Side-chain changes in a nanobody against a cyanobacterial DUF6884 protein

The target is a DUF6884 domain-containing protein from Cyanobacteriota, possibly just one domain of it: MEMKVAVSQVMHMVIAATSYNMGLIACSMSKSQEARRAKELYTGDLFKKSRRYLELMGVRYVILSAKLGVIEPEEIICPYECTLNEMDFIARQGWAQKVASRIQEIEPRGGKLLILAPKRYREFASYLPAQKYELEAPLAGKRIGQQQAWLKHQIQLLQSPATILGVEQ

The starting binder is a 114-residue nanobody: QVQLVESGGGLVQVGGSLRLSCVVSGSINFAGRIGWYRQAPGKRREMVADINPFGNPDYAGSVKGRFTISRDNAKKTSYLQMNNVKPEDTGVYYCRLYRGDDYWGQGTQVTVSS

Structure prediction before any mutation:
Amino acid sequence: MEMKVAVSQVMHMVIAATSYNMGLIACSMSKSQEARRAKELYTGDLFKKSRRYLELMGVRYVILSAKLGVIEPEEIICPYECTLNEMDFIARQGWAQKVASRIQEIEPRGGKLLILAPKRYREFASYLPAQKYELEAPLAGKRIGQQQAWLKHQIQLLQSPATILGVEQ
Amino acid sequence: QVQLVESGGGLVQVGGSLRLSCVVSGSINFAGRIGWYRQAPGKRREMVADINPFGNPDYAGSVKGRFTISRDNAKKTSYLQMNNVKPEDTGVYYCRLYRGDDYWGQGTQVTVSS
């Protein structure tokens, strides 16, 4: 049992060791009542875990907002009410095009993007040059509880002083 | 409070070697991306090398093949091994930890002499 788990952790960590040029996390419906940095405005559990994971990975990230498009984490943002789930297809298409354009401005080199977002927030990917950007969505296909558990596990691995680099011992 | 303390700077001859260390202390998990930046007099601070939590490094082109970055997660320490140093490597070397916020050390002077 312990040997099987240790080998699985090493294999999983090698895959997760891939360098990402940028992370993208979806906002949450729940928000702080006061204006603050965007990374501190959103209070949903999935958002907090996604933020924590990216920060522990040392990956730069932006926040995807239905109202504001792409937000830098340090931007001061007032609370608002807006969701992609209430937009029709045309409005979501316009949002997706705006997001893709902004991402190309922020990371013009292309490369690997780590996306921690629901399906509708990932629709912008079709407007990125496929030969230039490689997108990974590890939460896709998981139910919300499974997504939370996956992120919790990743955070736990990253918080251990005996990381995958020390598994040989 | 998170503190980054660099050490190992000093005078080194052209073609020589020097090892810099950065110890991270305080109430903080040693995760995130840790690395080294340098600044020569009158110039902008530039990235030298950094390394992610899993040991995957990235290097500036000017130091690739000569410098090696590593980290010891148990000791909360990053090392920069500087080999075959050149006069253009002279500057103040700063340790940087990024984990959503930036943390910087005070810097350590490296001077390359002929």

The site centres on the target's helix end at L56 and M57 and the loop that follows, G58 to R60. In the starting design, the binder's CDR1 lies along this stretch, CDR2 reaches a hydrophobic patch including target M13, A17, L158 and I164, and CDR3 extends toward target R37 and K39. Both chains are numbered sequentially, without an antibody numbering scheme. Every structure and binding outcome here comes from prediction, not experiment.

The starting sequence serves as the current lead, and the first design makes two changes to it, N29P and P53F. Binder N29 only grazes target L56 and Q159, while P53 rests against target M57 and L158. The design is predicted to bind much more weakly and has no reliable placement on the target. A phenyl ring may be too large for the proline's niche, but either change could be responsible.

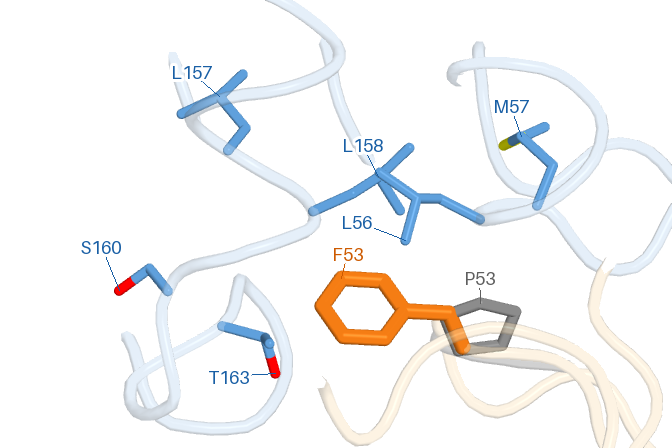
P53F overlaid on the lead's pose near target L56, M57 and L158, with the old side chain gray, the new one orange and target residues blue. In every panel, a dashed line is a polar contact in that particular model; a bond that most other predictions lack is treated as absent in the text.

The next design pairs P53S with R99K, replacing the same proline and an arginine that sits near the like charge of target R52. Predicted affinity decreases sharply, and the binding mode becomes uncertain. Lysine keeps the charge, whereas serine gives up both the proline's nonpolar surface and its backbone restraint, so I suspect P53S without being able to separate the two.

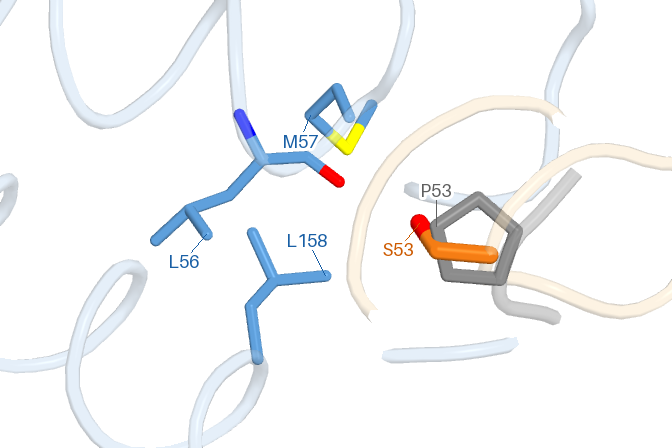
P53S overlaid on the lead's pose beside target L56, M57 and L158.

In CDR3, Y98F and G100V alter a tyrosine lying across target G58, V59 and R60 and a glycine that makes a backbone hydrogen bond with target K39. This is expected to be a far weaker binder, with no dependable pose. Phenylalanine removes only a hydroxyl, while branched valine could hinder the backbone shape needed to reach K39.

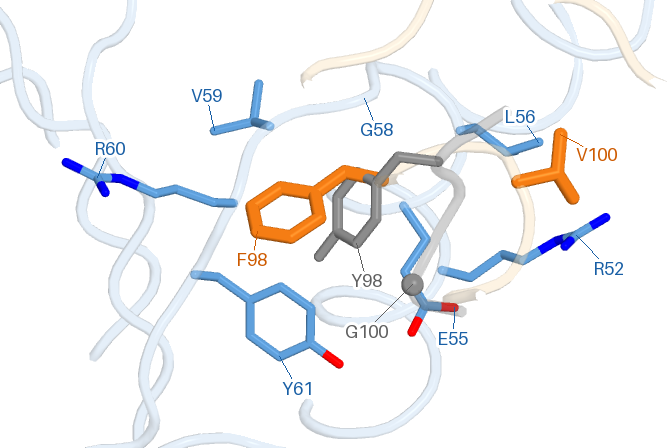
Y98F and G100V with target E55, G58, V59, R60 and Y61.

G32Y and D101E come next. Binder G32 hydrogen-bonds to target L56, backbone to backbone, and D101 forms salt bridges with target R37 and K39 while sitting near target E74. The pair is predicted to bind much more weakly, and its position is unresolved. Glutamate preserves the charge at a longer reach, but tyrosine may well find no room where two backbones meet.

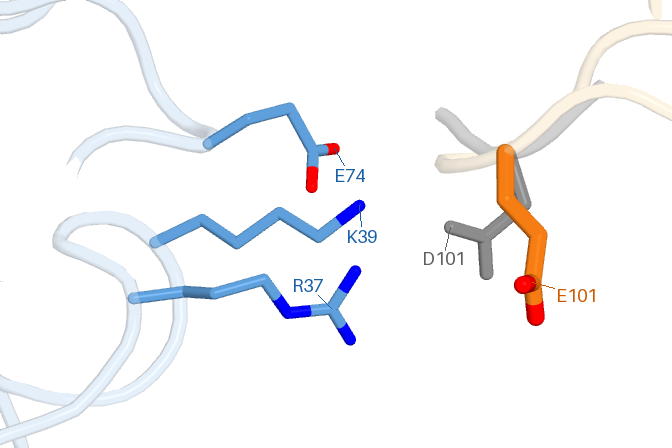
D101E overlaid on the lead's pose among target R37, K39 and E74.

G32I tests that glycine and its bond to target L56 alone. Predicted affinity drops steeply, leaving no trustworthy complex. Here the loss belongs to one position: a side chain probably blocks the close approach to the target or disfavors a conformation that glycine adopts easily.

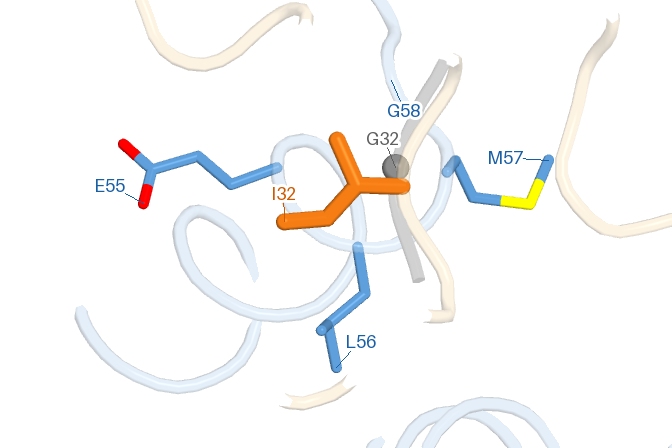
G32I overlaid on the lead's pose next to target E55, L56, M57 and G58.

One residue along, R33N shortens an arginine that leans on target G58. The result is expected to be a much weaker binder and does not settle into a clear pose. Glycine has no side chain to offer, so its partner must reach the target's backbone, and asparagine may be too short. The positive charge is lost as well.

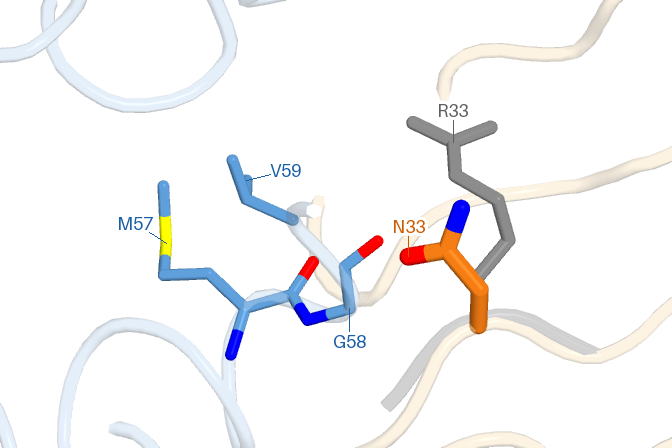
R33N overlaid on the lead's pose by target M57, G58 and V59.

In CDR2, N52H and F54L change an asparagine that just brushes target A17 and M57 and a phenylalanine nestled among target M13, A17, M57, L158 and I164. Predicted affinity decreases greatly, and no convincing pose emerges. Leucine may cover the hydrophobic patch less fully, or the rigid histidine ring may fit poorly.

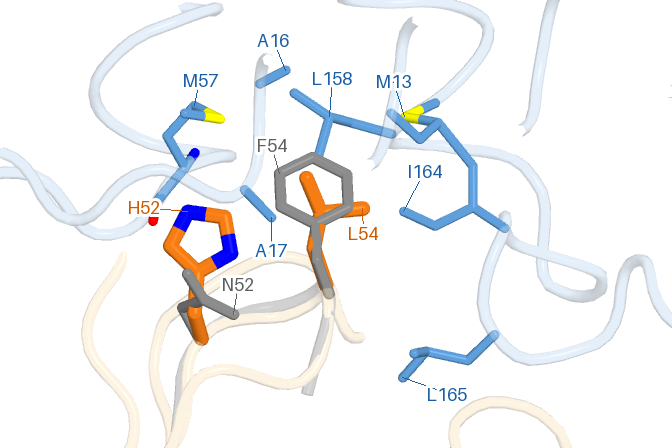
F54L and N52H overlaid on the lead's pose near target M13, A17, M57, L158 and I164.

R33K returns to the arginine against target G58. This design is predicted to bind more tightly and becomes the current lead. Lysine touches the same glycine, so the contacts do not explain the gain. It does retain the length and charge that asparagine lacks, and its smaller tip may be easier to accommodate.

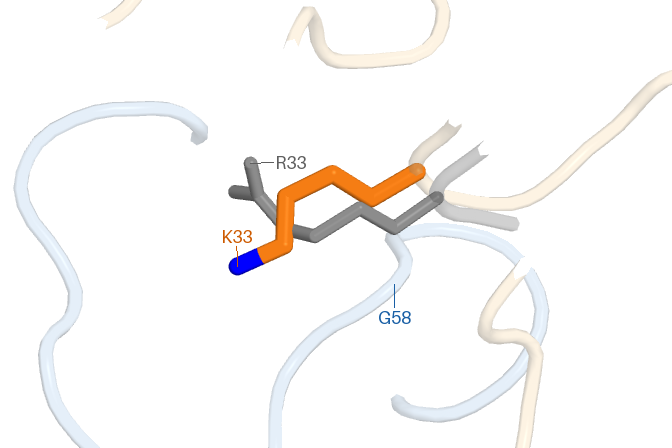
R33K against target G58.

With K33 carried forward, F54Y and Y98A alter both aromatic contacts. Binder F54 now touches target V14 and L158, and Y98 still covers target G58 to R60. The design is expected to be a far weaker binder and cannot be placed with confidence. Each change has a plausible cost, since one brings a hydroxyl into a hydrophobic patch and the other strips away a broad contact.

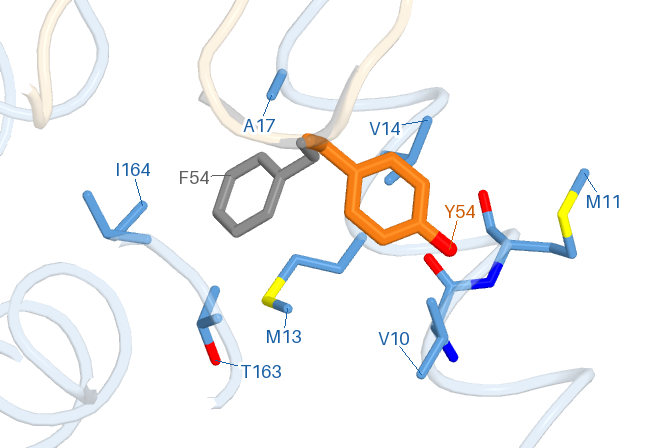
F54Y overlaid on the lead's pose near target M13, V14, A17 and I164.

Next come N52Q and D58N. In the current lead, binder N52 makes only glancing contact with target T18, and D58 has no consistent partner. Predicted affinity increases, and both changes are kept. Q52 hydrogen-bonds to the backbone of target Y20, while N58 still has no stable contact. The binder also shifts: N29 meets target Q159, N56 makes a backbone hydrogen bond with target S19, F54 leaves target V14, and R99 moves away from target R52. Glutamine's extra reach is an attractive explanation, though removing the aspartate's charge may contribute.

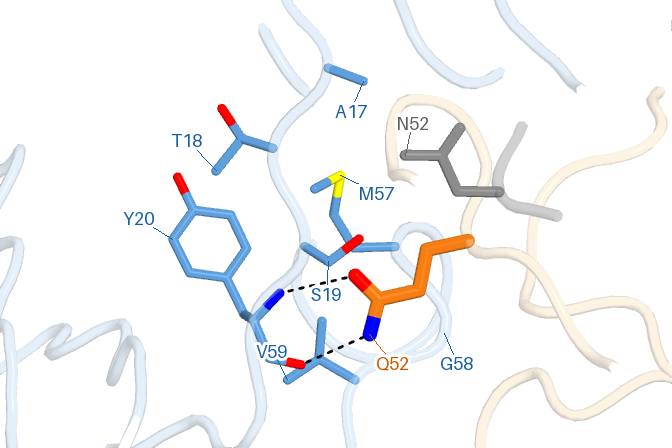
N52Q with target A17, T18, S19, Y20 and G58.

Building on that, G55A and Y98W enlarge a glycine that skims target T18 and S19 and the tyrosine over target G58 to R60. The design is predicted to bind more tightly and takes over as the current lead. A55 sits against target S19, and W98 keeps the tyrosine's contacts while adding target E55 and Y61. Elsewhere, Q52 gains a hydrogen bond to the backbone of target G58, F54 reaches target I164, and N56 trades its bond with target S19 for a backbone-to-backbone one with target A17. Both new side chains probably fill available space, and they share the credit.

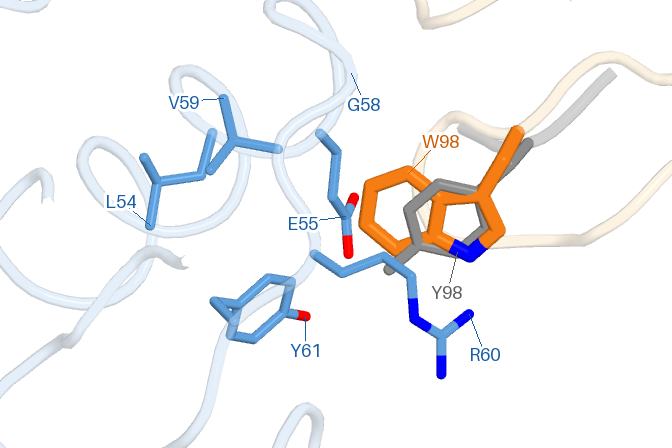
Y98W across target E55, G58, V59, R60 and Y61.

N29P is now tried alone, replacing an asparagine that touches target Q159. Predicted affinity decreases markedly. Proline keeps that contact, but two CDR2 hydrogen bonds disappear: binder N56 to target A17, and one that N58 makes to target S19 in the current lead. Constraining CDR1 may alter how the whole binder sits, which suggests N29P could also have contributed to the first design's loss.

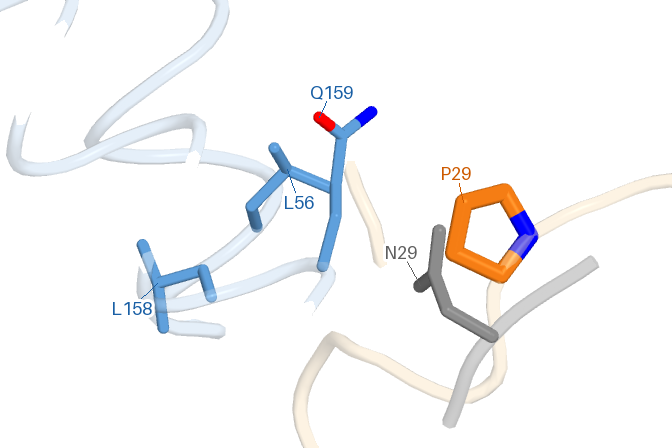
N29P beside target L56, L158 and Q159.

K33F puts a ring in place of the lysine on target G58. It is expected to be a much weaker binder, with no well-defined pose. Taken with asparagine, arginine and lysine, this suggests that the position needs a long, flexible, positive side chain and that bulk is no substitute.

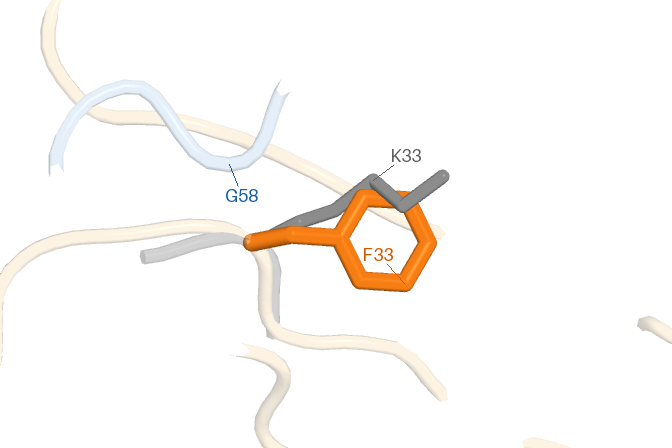
K33F overlaid on the lead's pose at target G58.

F54Y returns, this time with N56D. In the current lead, binder F54 contacts target V14, L158 and I164, and N56 bonds to the backbone of target A17. The design is predicted to bind far more weakly, and its placement is unreliable. Aspartate could make the same backbone bond, so the likely costs are its new charge, the tyrosine hydroxyl, or both, close to a nonpolar surface.

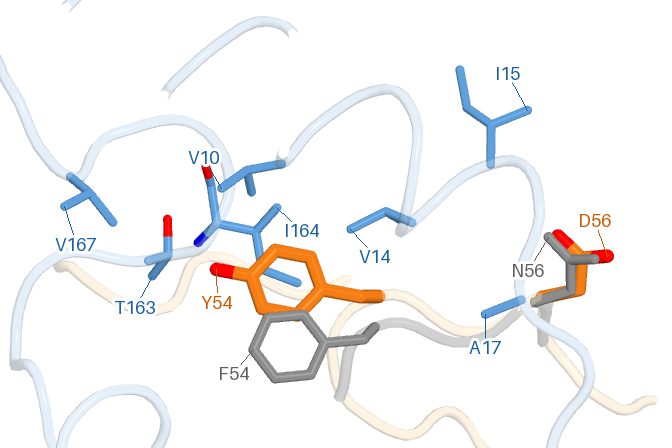
F54Y and N56D overlaid on the lead's pose near target V14, A17 and I164.

K33Y and A55M replace the lysine on target G58 and the alanine against target S19. Predicted affinity falls a long way, and no clear binding mode remains. Tyrosine probably shares phenylalanine's difficulty at binder position 33, so this says little about methionine, although it could crowd the target loop.

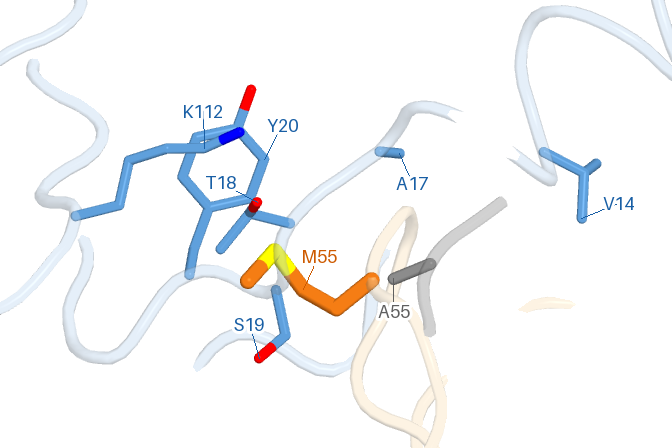
A55M overlaid on the lead's pose by target A17, T18, S19 and Y20.

G32A and G100H give side chains to the two glycines whose backbones bond to target L56 and K39. This is expected to be a much weaker binder, again without a dependable pose. Even a methyl may be too much at binder position 32, though histidine could equally be disturbing CDR3.

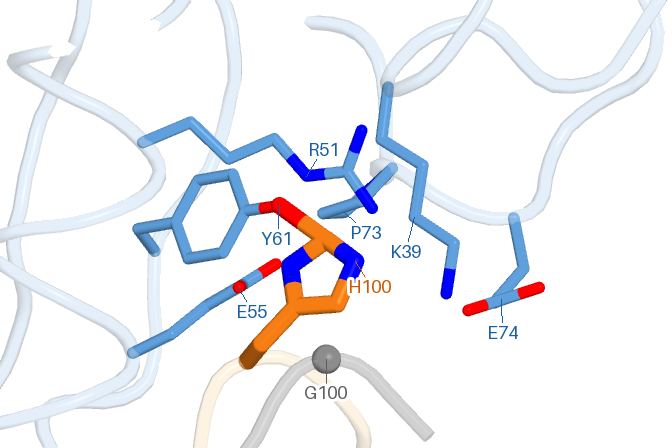
G100H with target K39, R51, E55, Y61 and E74.

N29G and A55I alter the binder's contacts with target Q159 and S19, respectively. The design is predicted to bind much more weakly, and where it sits is uncertain. Glycine removes a contacting side chain and may loosen CDR1, while isoleucine may overfill a space that suits alanine.

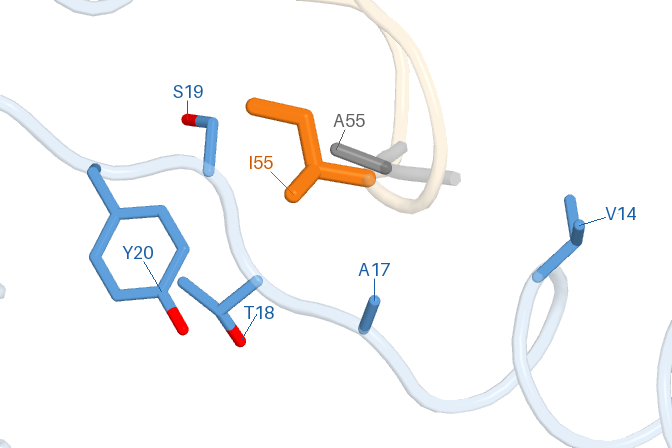
A55I overlaid on the lead's pose by target V14, A17, T18, S19 and Y20.

The best design overall carries R33K, N52Q, G55A, D58N and Y98W. It has a confidently modelled interface and is predicted to bind much more tightly than the start.

Its sequence is: QVQLVESGGGLVQVGGSLRLSCVVSGSINFAGKIGWYRQAPGKRREMVADIQPFANPNYAGSVKGRFTISRDNAKKTSYLQMNNVKPEDTGVYYCRLWRGDDYWGQGTQVTVSS

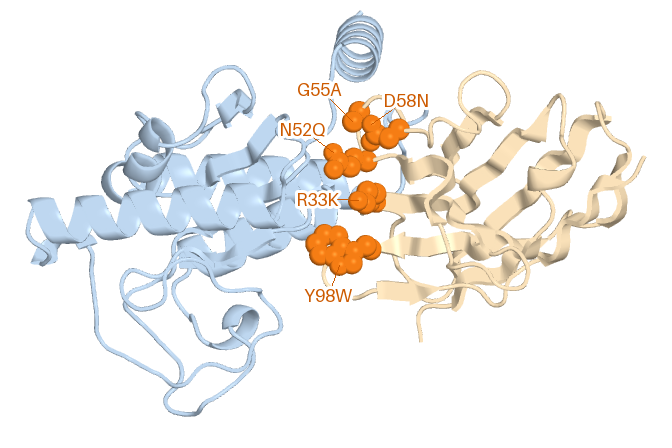
The whole final complex, with the target pale blue, the binder pale orange and the side chains that differ from the start as orange spheres.

For this target, the predictions favor a close fit to exposed backbone. In the binder's CDR1, that means glycine at 32 to bond with target L56, lysine at 33 over target G58, and asparagine at 29 beside target Q159. In CDR2, glutamine at 52 reaches the backbones of target Y20 and G58, N56 bonds to target A17, and a small alanine at 55 and a neutral asparagine at 58 meet target S19.

The favored nonpolar contacts are binder P53 on target M57 and L158, F54 on target V14, L158 and I164, and a broad tryptophan at 98 over target E55 and G58 to Y61. Binder G100 and D101 hold target K39 through a backbone hydrogen bond and a salt bridge. Two like-charge pairs remain in the modelled complex, binder R96 near target R60 and binder D101 near target E74.

The clearest things to avoid, each predicted to weaken binding on its own, are proline at binder position 29, isoleucine at 32, and asparagine or phenylalanine at 33. The predictions also disfavor replacing P53, F54 or G100 and going larger than alanine at 55, but that evidence comes only from paired changes and is less certain.